Researcher: The target is a glutaredoxin domain-containing protein from Stentor coeruleus.
Target sequence: MGICSHNKNQTLNPEVDDTNEKYDLSYDLKQGILVIFANSRCGKSEKACELLRSVNVMAKVIDINSSTSSSALKRALKEASGSSQSPYIFIAGKYYGGLNEVSTGVKDHSIQKLVNSKLESIGAKLT
Starting binder, the first baseline: QIPLMYVVKQHVNLGASIPKLEKLYRALERRLKTVPGSEKREYRETLTWYKGAIDELKRKEAAQ

Predicted complex (target, then binder):
């Protein structure tokens, strides 16, 4: 079962860029504990999702190419991460890394620890 | 705000102990009584799923 999908409906026209448009990541980042901005045409994004699933970490997947503000989103992701390469993984609202960082974090359990820490914080506020 | 269904599912998936899961369940039950009507459906749906998940985990533990 794949979390990411390929976009088969492609346009021939290049994307029109509005350099004054600003994208606020905070709304997306509040949708989950681990949020992944993925490119549906990118095998690295699918691999990252597979690794997270293998350790039972749920990810909120946001497809970069499906955004109506795709150019502004890409600029915001570059600013937050310093990278132009998908996927972009955020945990508890903070940039974590891409595929290489996820692979390492799954193996050394740092991702599971960060997710559990956020879950405990949420639980404490609810109890 | 992170949806409650996401929170409880992640707890279950990461193997939180049954006592920990039940503590959160009771806290959500208490909150349902006092949250605004606009939030009550989210709580009811979450509690229904979560009770089922906890009961399933108890059955698996008892079958060992």
């Amino acid at each position: 079962m794949g979390i990411c999908s390929h976009n088969k409906n492609q346009t021939l026209n290049p994307e029109v860029d509005d350099t004054n448009e600003k994208y606020d990541l905070s709304y997306d980042l509040k949708q989950g504990i681990l949020v992944i901005f993925a490119n549906s045409r990118c095998g690295k994004s699918e691999k990252a999702c597979e690794l997270l699933r293998s350790v039972n970490v749920m990810a909120k997947v946001i497809d970069i190419n499906s955004s109506t503000s795709s150019s502004a989103l890409k600029r915001a992701l570059k600013e937050a991460s310093g990278s132009s390469q998908s996927p972009y993984i955020f945990i508890a609202g903070k940039y974590y890394g891409g595929l290489n960082e996820v692979s390492t974090g799954v193996k050394d359990h740092s991702i599971q620890k960060l997710v559990n820490s956020k879950l405990e914080s949420i639980g404490a506020k609810l109890t | 705000q992170i949806p409650l269904m996401y929170v409880v599912k992640q707890h279950v998936n990461l193997g939180a102990s049954i006592p920990k899961l039940e503590k959160l369940y009771r806290a959500l039950e208490r909150r349902l009584k006092t949250v605004p009507g606009s939030e009550k459906r989210e709580y009811r749906e979450t509690l229904t799923w979560y009770k089922g998940a906890i009961d399933e985990l108890k059955r698996k533990e008892a079958a060992q």
Structures and outcomes alike are computed here, read from a model's own scoring of the interface, and none of them has been measured. What happens with glutamate in place of Ile2, in the loop before the binder's first helix?

Modeller: The candidate is predicted to bind about as tightly as the baseline, which therefore stays as it is. Ile2 makes a backbone-to-backbone hydrogen bond with the target's Lys30 and lies against its Gly32 and Ile33. Glu2 keeps Gly32, touches Ile122 and loses the rest. Perhaps this edge of the interface matters little.

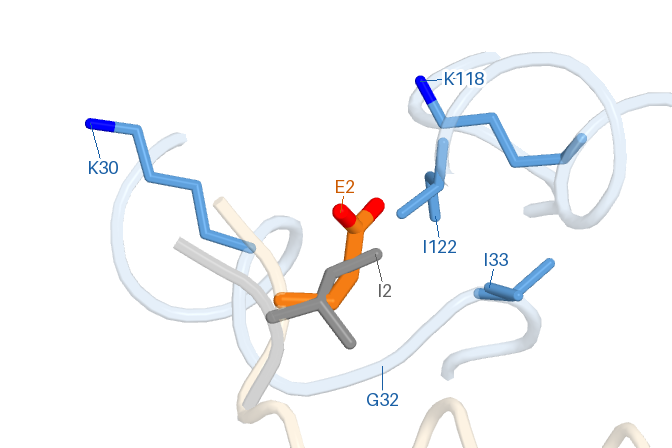
Glutamate in place of Ile2, with the old side chain gray, the new one orange and the target's Lys30, Gly32, Ile33, Lys118 and Ile122 blue. Dashes in these pictures mark polar contacts in a single prediction; the text goes by what most predictions agree on, which may be fewer bonds.

Researcher: Now helix 2. What does methionine in place of Arg31 do?

Modeller: It is predicted to bind more weakly, so the baseline is kept. The Arg31 side chain hydrogen-bonds to the backbone of the target's Lys125 and Leu126 and also rests on Leu126. Met31 has only a faint contact with Leu126, and the binder's Leu4 and Leu24 lose that residue too. Methionine has neither arginine's charge nor its hydrogen-bonding groups, which probably counts here.

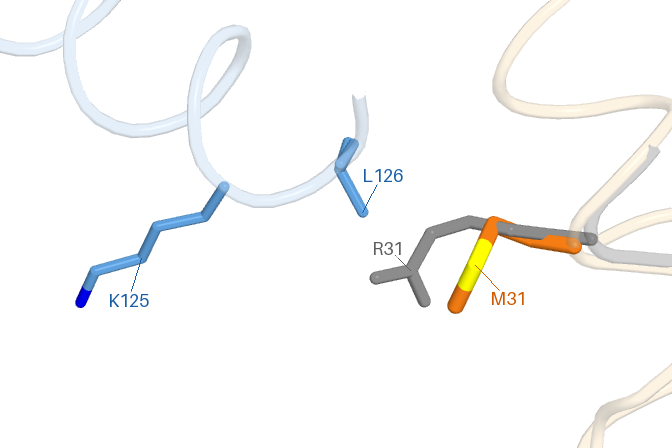
Methionine in place of Arg31, near the target's Lys125 and Leu126.

Researcher: Next, two mutations together: arginine in place of Val7 on helix 1, and valine in place of Leu28 on helix 2.

Modeller: This candidate is predicted to bind much more weakly and is dropped. In the baseline, Val7 sits against the target's Ile122 and Leu28 against its Leu126. The model doesn't settle on a placement for either new side chain, so no new contacts can be read. A charged arginine seems a poor match for greasy Ile122, but the pair can't be separated.

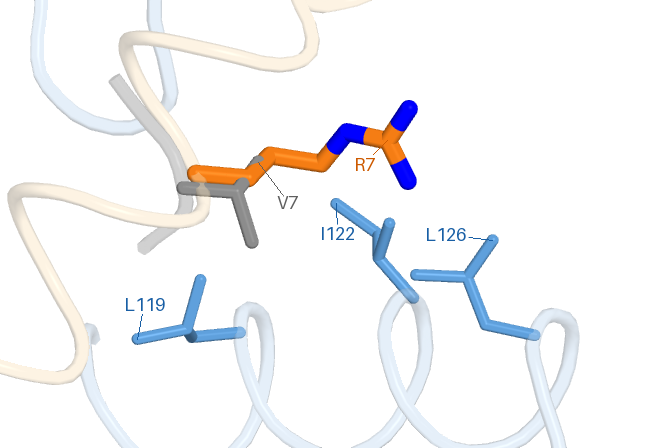
Arginine in place of Val7, near the target's Leu119, Ile122 and Leu126.

Researcher: And histidine alone in place of Val7?

Modeller: Again the prediction is much weaker binding, and the baseline stands. His7 still touches the target's Ile122 and adds Leu119. Elsewhere, though, Leu4 loses Leu126, Gln10 loses Val57 and Leu14 loses Val115. A larger, more polar ring probably fits this greasy spot less well than valine.

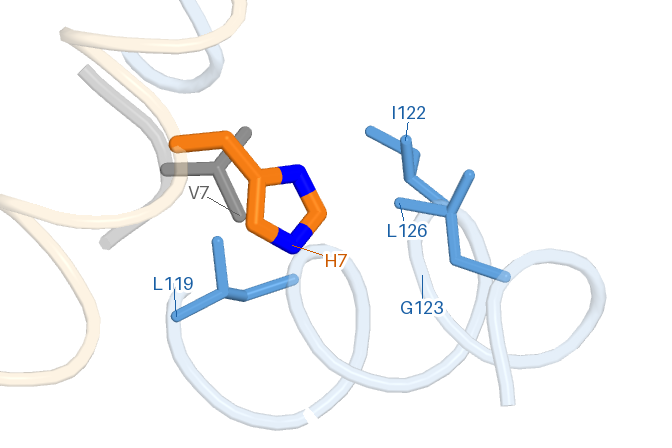
Histidine in place of Val7, near the target's Leu119, Ile122, Gly123 and Leu126.

Researcher: What about glutamine in place of Leu14, late in helix 1, with aspartate in place of Leu24 on helix 2?

Modeller: Much weaker binding is predicted, so neither mutation is kept. Leu14 rests on the target's Val115; Gln14 hydrogen-bonds to Asn116 instead. Leu24 covers Leu126, where Asp24 holds nothing steadily. The binder's Asn13 gains contacts with Asn56 and Met58, but Lys20 loses its salt bridge with the target's Glu120. Two greasy side chains have become polar, a likely cost, though the shares are unknown.

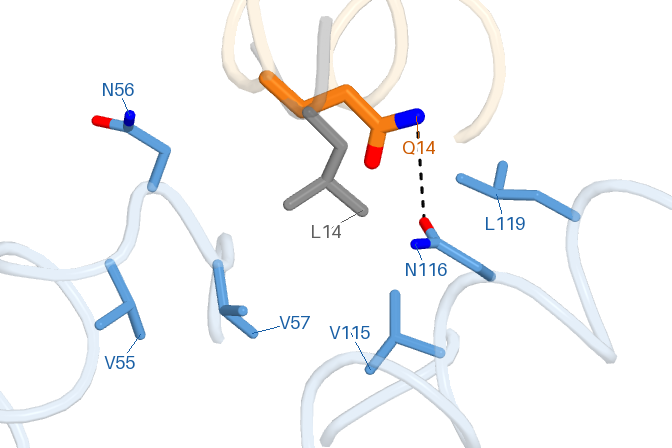
Glutamine in place of Leu14, near the target's Val55, Asn56, Val57, Val115, Asn116 and Leu119.

Researcher: Consider tyrosine in place of Lys9 on helix 1, plus isoleucine in place of Arg31.

Modeller: The pair is predicted to bind much more weakly, and the baseline remains. Tyr9 touches the target's Met58 just as Lys9 does. Ile31 keeps Leu126 but gives up arginine's hydrogen bonds to the backbone of Lys125 and Leu126. Lost charge at 31 may contribute, but the mutations were not tested apart.

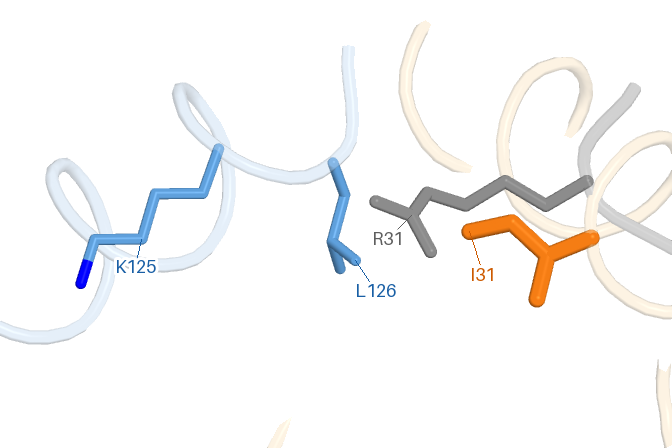
Isoleucine in place of Arg31, near the target's Lys125 and Leu126.

Researcher: Does histidine in place of Arg31 do any better, on its own?

Modeller: No, it is predicted to bind much more weakly than the baseline, which is unchanged. His31 still lies on the target's Leu126, but the backbone hydrogen bonds are gone. Leu4 and Leu24 also lose Leu126, and Ala27 loses Thr127. Histidine is shorter and usually uncharged, so it probably can't stand in for arginine.

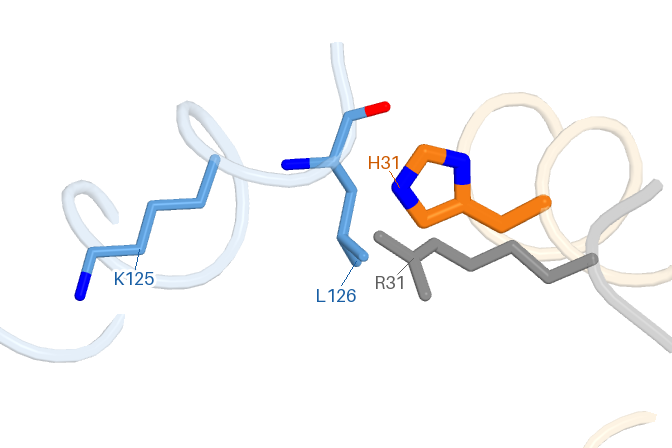
Histidine in place of Arg31, near the target's Lys125 and Leu126.

Researcher: Try alanine in place of Asn13, near the end of helix 1.

Modeller: This one is predicted to bind more tightly, and it becomes the new baseline. The contacts don't say why: Asn13 only grazes the target's Asn56 and Met58, and Ala13 only grazes Asn56. One possibility is that a small, nonpolar side chain avoids leaving a polar group poorly satisfied.

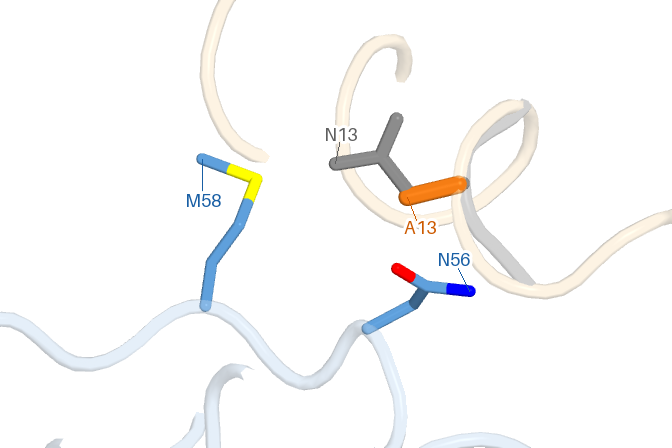
Alanine in place of Asn13, near the target's Asn56 and Met58.

Researcher: With Ala13 in the baseline, what does proline in place of Arg31 do?

Modeller: Weaker binding is predicted, so the Ala13 design remains the baseline. There, Arg31 rests on the target's Leu126, while Pro31 has no steady contact. Leu4 and Leu24 lose Leu126 as well. Proline is short and uncharged, and it tends to disrupt helices, any of which could hurt.

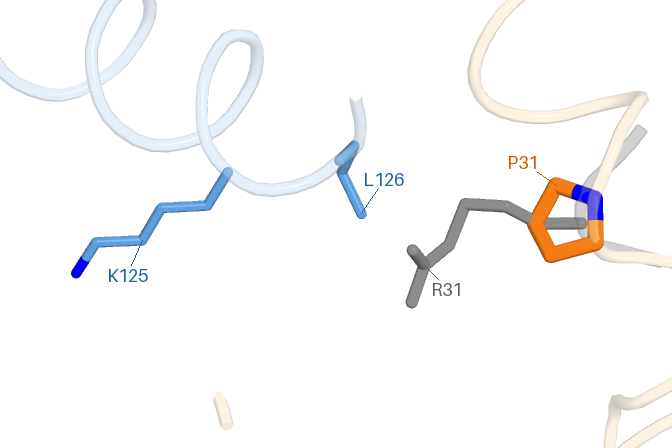
Proline in place of Arg31, near the target's Lys125 and Leu126.

Researcher: Back to helix 1: alanine in place of Val7?

Modeller: The candidate is predicted to bind much more weakly and goes no further. Val7 covers the target's Ile122; Ala7 merely brushes Leu119. Leu4 loses Leu126 and Ala27 loses Thr127. Alanine is probably too small to fill the space.

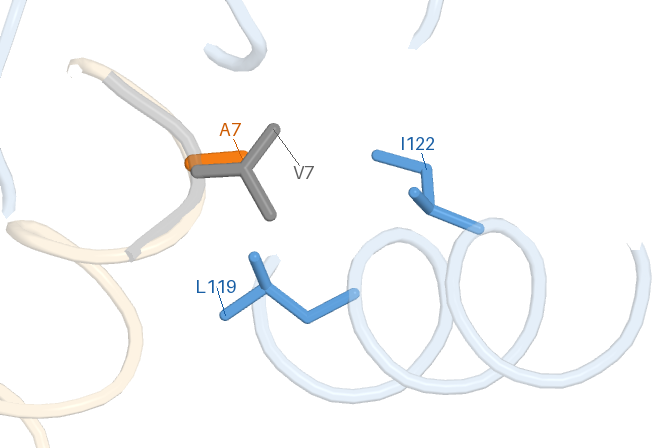
Alanine in place of Val7, near the target's Leu119 and Ile122.

Researcher: How about valine in place of Gln10 together with histidine in place of Leu14, both on helix 1?

Modeller: Together they are predicted to bind much more weakly, and the baseline holds. The Gln10 side chain hydrogen-bonds to the backbone of the target's Asn56 and Met58 and touches Val57, Met58, Val115 and Leu119. Val10 keeps only Met58 and Leu119. His14 actually gains contacts, with hydrogen bonds to Asn116 and the backbone of Asn56. Valine can't replace glutamine's hydrogen bonds, a plausible part of the loss.

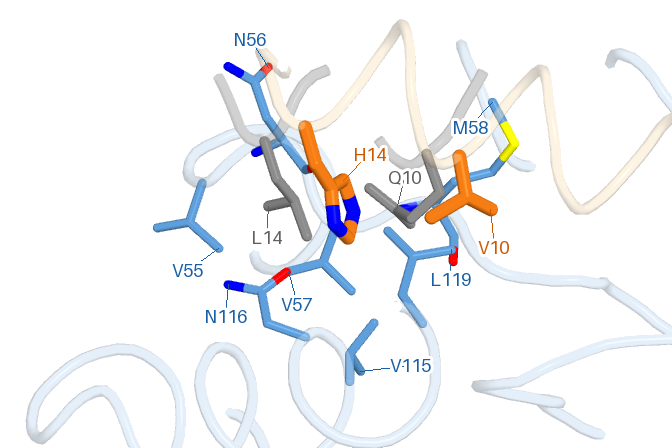
Valine in place of Gln10 and histidine in place of Leu14, near the target's Val55, Asn56, Val57, Met58, Val115, Asn116 and Leu119.

Researcher: Tyr43 sits on helix 3. What if arginine takes its place?

Modeller: Much weaker binding is predicted, so Tyr43 stays. Its contact with the target's Leu126 is slight to begin with, and Arg43 has no steady one. Leu4 also loses Leu126. Such small changes hardly explain so large a drop.

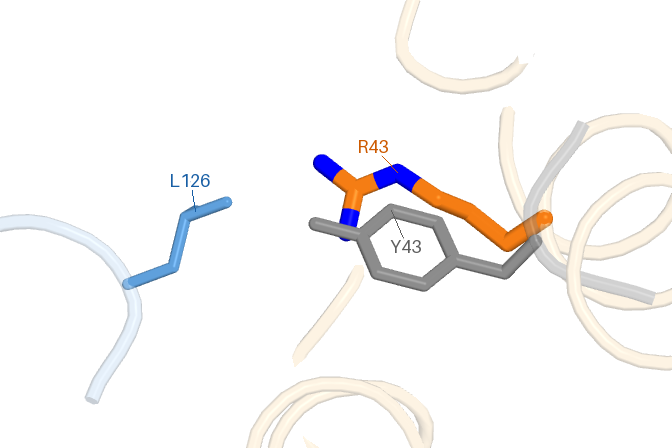
Arginine in place of Tyr43, near the target's Leu126.

Researcher: Next, leucine in place of Tyr6 on helix 1, with valine in place of Leu24 on helix 2.

Modeller: The double mutation is predicted to bind much more weakly and is set aside. The Tyr6 side chain hydrogen-bonds to the backbone of the target's Ile33, Leu34 and Met58, and lies against Gly32, Ile33 and Met58. Leu24 covers Leu126. Neither replacement gets a reliable placement. Leucine can't form tyrosine's hydrogen bonds, which may matter, but Val24 could share the blame.

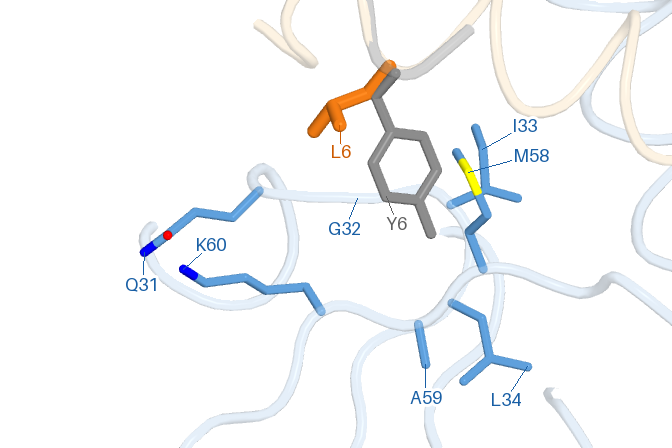
Leucine in place of Tyr6, near the target's Gln31, Gly32, Ile33, Leu34, Met58, Ala59 and Lys60.

Researcher: Would glutamine in place of Arg31 serve, being polar too?

Modeller: It is predicted to bind more weakly than the baseline, which is retained. Gln31 touches the target's Leu126 and hydrogen-bonds to its backbone, yet Leu4 and Leu24 lose that residue. So a hydrogen bond at 31 isn't enough by itself; the missing positive charge may be what tells.

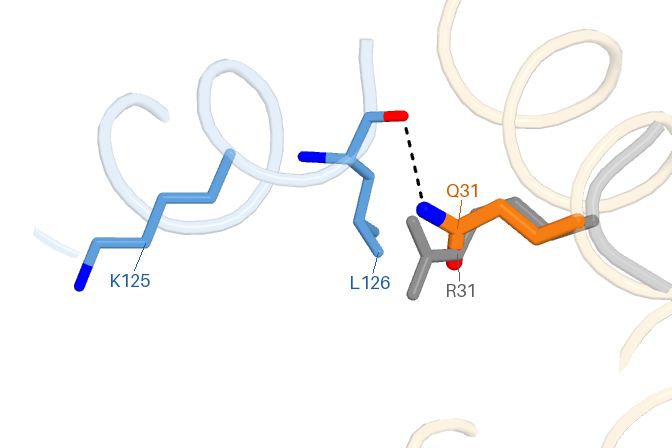
Glutamine in place of Arg31, near the target's Lys125 and Leu126.

Researcher: Then leucine in place of Lys9 and phenylalanine in place of Leu24?

Modeller: Weaker binding is the prediction, and the baseline doesn't move. Leu9 still meets the target's Met58. Phe24 reaches Ile122 and Gly123 as well as Leu126, but Leu4 loses Leu126, Gln10 loses Leu119, and Ala27 shifts from Thr127 to Leu126. The bulkier ring may disturb its neighbors, though Leu9 can't be cleared.

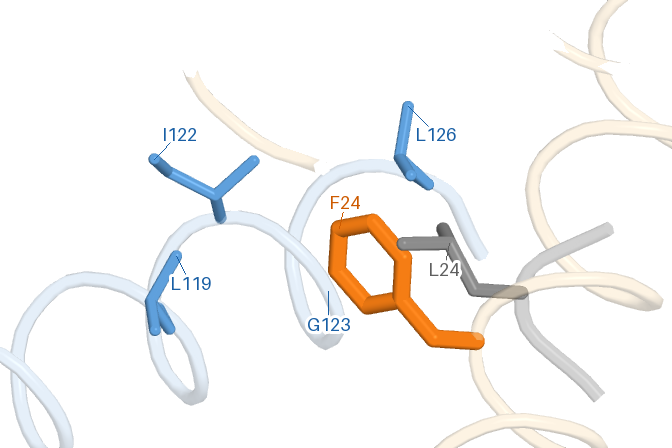
Phenylalanine in place of Leu24, near the target's Leu119, Ile122, Gly123 and Leu126.

Researcher: And methionine in place of Gln1, in the opening loop, with glutamine in place of Leu24?

Modeller: That candidate is predicted to bind more weakly, so it isn't adopted. Residue 1 grazes the target's Lys30 before and after. Gln24 has only light contact with Gly123 and Leu126, where Leu24 sits firmly on Leu126, and Leu4 loses Leu126 too. A polar side chain probably suits this greasy patch poorly.

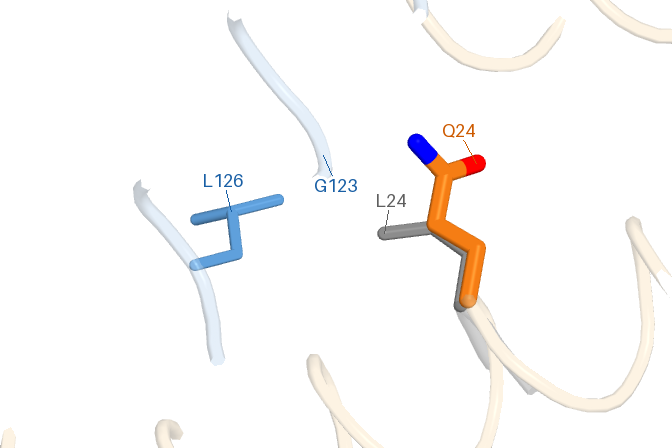
Glutamine in place of Leu24, near the target's Gly123 and Leu126.

Researcher: Val7 once more, this time with leucine, which is also greasy.

Modeller: Even so, the prediction is weaker binding, and valine stays in the baseline. Leu7 keeps the contact with the target's Ile122, but Leu4 loses Leu126. The extra bulk may be slightly too much here.

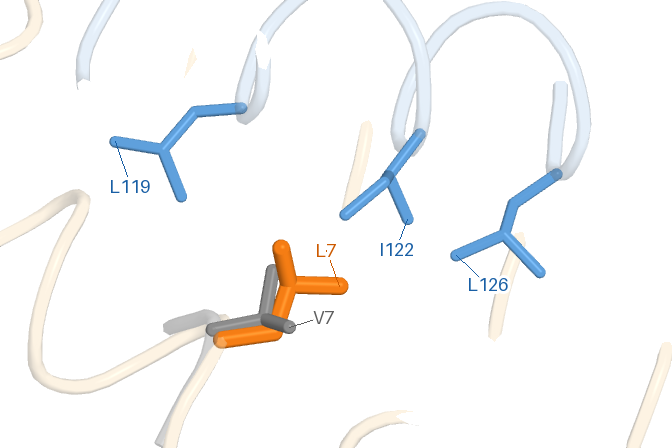
Leucine in place of Val7, near the target's Leu119, Ile122 and Leu126.

Researcher: What of phenylalanine in place of His11 and methionine in place of Leu14, both on helix 1?

Modeller: The pair is predicted to bind more tightly, and both mutations enter the new baseline. His11 touches the target's Leu119; Phe11 touches Leu119 and Gly123. Met14 keeps Leu14's contact with Val115, while Gln10 loses Val57. More greasy surface at 11 may help, but the two weren't tested separately.

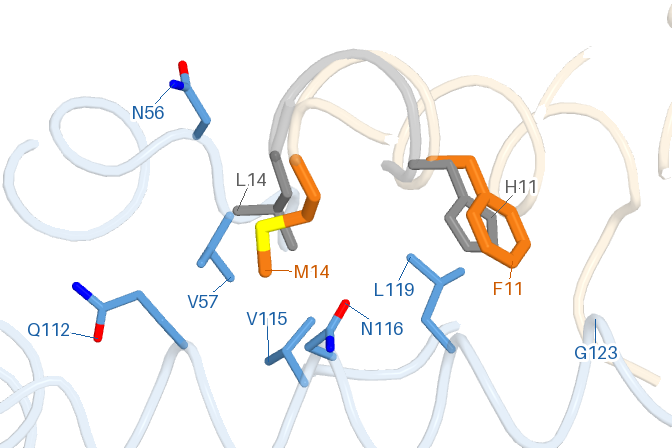
Phenylalanine in place of His11 and methionine in place of Leu14, near the target's Asn56, Val57, Gln112, Val115, Asn116, Leu119 and Gly123.

Researcher: On that baseline, aspartate in place of both Gln1 and Tyr6?

Modeller: It is predicted to bind more weakly, so the baseline stands. Asp1 grazes the target's Lys30 as Gln1 does. Asp6 keeps only Met58, losing Tyr6's hydrogen bonds and its contacts with Gly32 and Ile33; Met14 also loses Val115. The small, charged side chain probably can't replace tyrosine's ring, though the mutations came together.

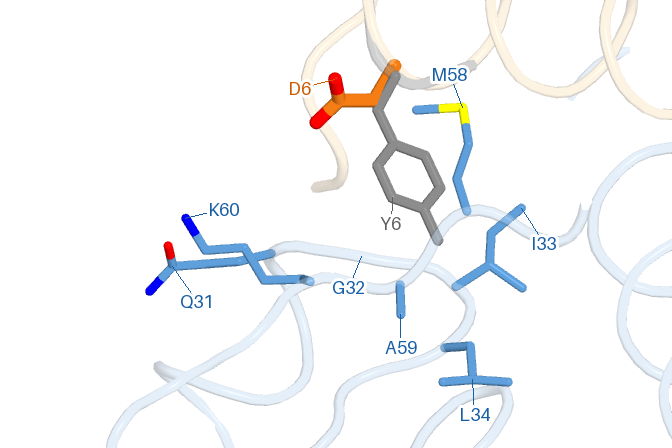
Aspartate in place of Tyr6, near the target's Gln31, Gly32, Ile33, Leu34, Met58, Ala59 and Lys60.

Researcher: Which design is the overall best?

Modeller: The one carrying Phe11, Ala13 and Met14, predicted to bind much more tightly than the starting design.
Best design: QIPLMYVVKQFVAMGASIPKLEKLYRALERRLKTVPGSEKREYRETLTWYKGAIDELKRKEAAQ

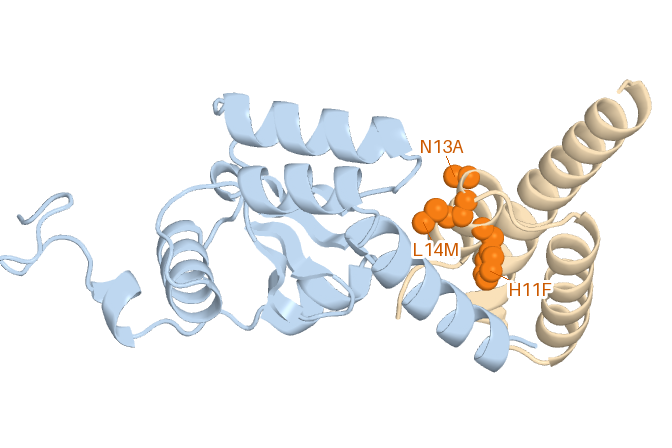
The whole complex, target pale blue and binder pale orange, with the side chains that differ from the start as orange spheres.

Researcher: So what does this target want from a binder?

Modeller: The predictions favor a greasy face on helix 1, with polar groups at set points. Position 7 wants valine: alanine, leucine and histidine each do worse alone, and arginine does worse in a pair. Tyrosine at 6 and glutamine at 10 look worth keeping for their hydrogen bonds to the target's backbone, though their replacements were tested only in pairs. Phenylalanine at 11 and methionine at 14 are favored jointly, and alanine at 13 on its own.

On helix 2, keep leucine at 24 to cover the target's Leu126; aspartate, valine, phenylalanine and glutamine all appear in weaker candidates, always with a second mutation. Keep arginine at 31, where no substitute holds up, even glutamine with its hydrogen bond. Lys20, which pairs with the target's Glu120, and Leu4, on Leu126, were never replaced, so their value is only inferred; Leu4's contact does disappear in many of the weaker candidates.

Position 2 tolerates glutamate, and Tyr43 is best left alone for reasons the contacts don't show. Above all, avoid putting charged or polar groups against the target's Ile122 and Leu126, and don't assume that more contacts mean tighter predicted binding.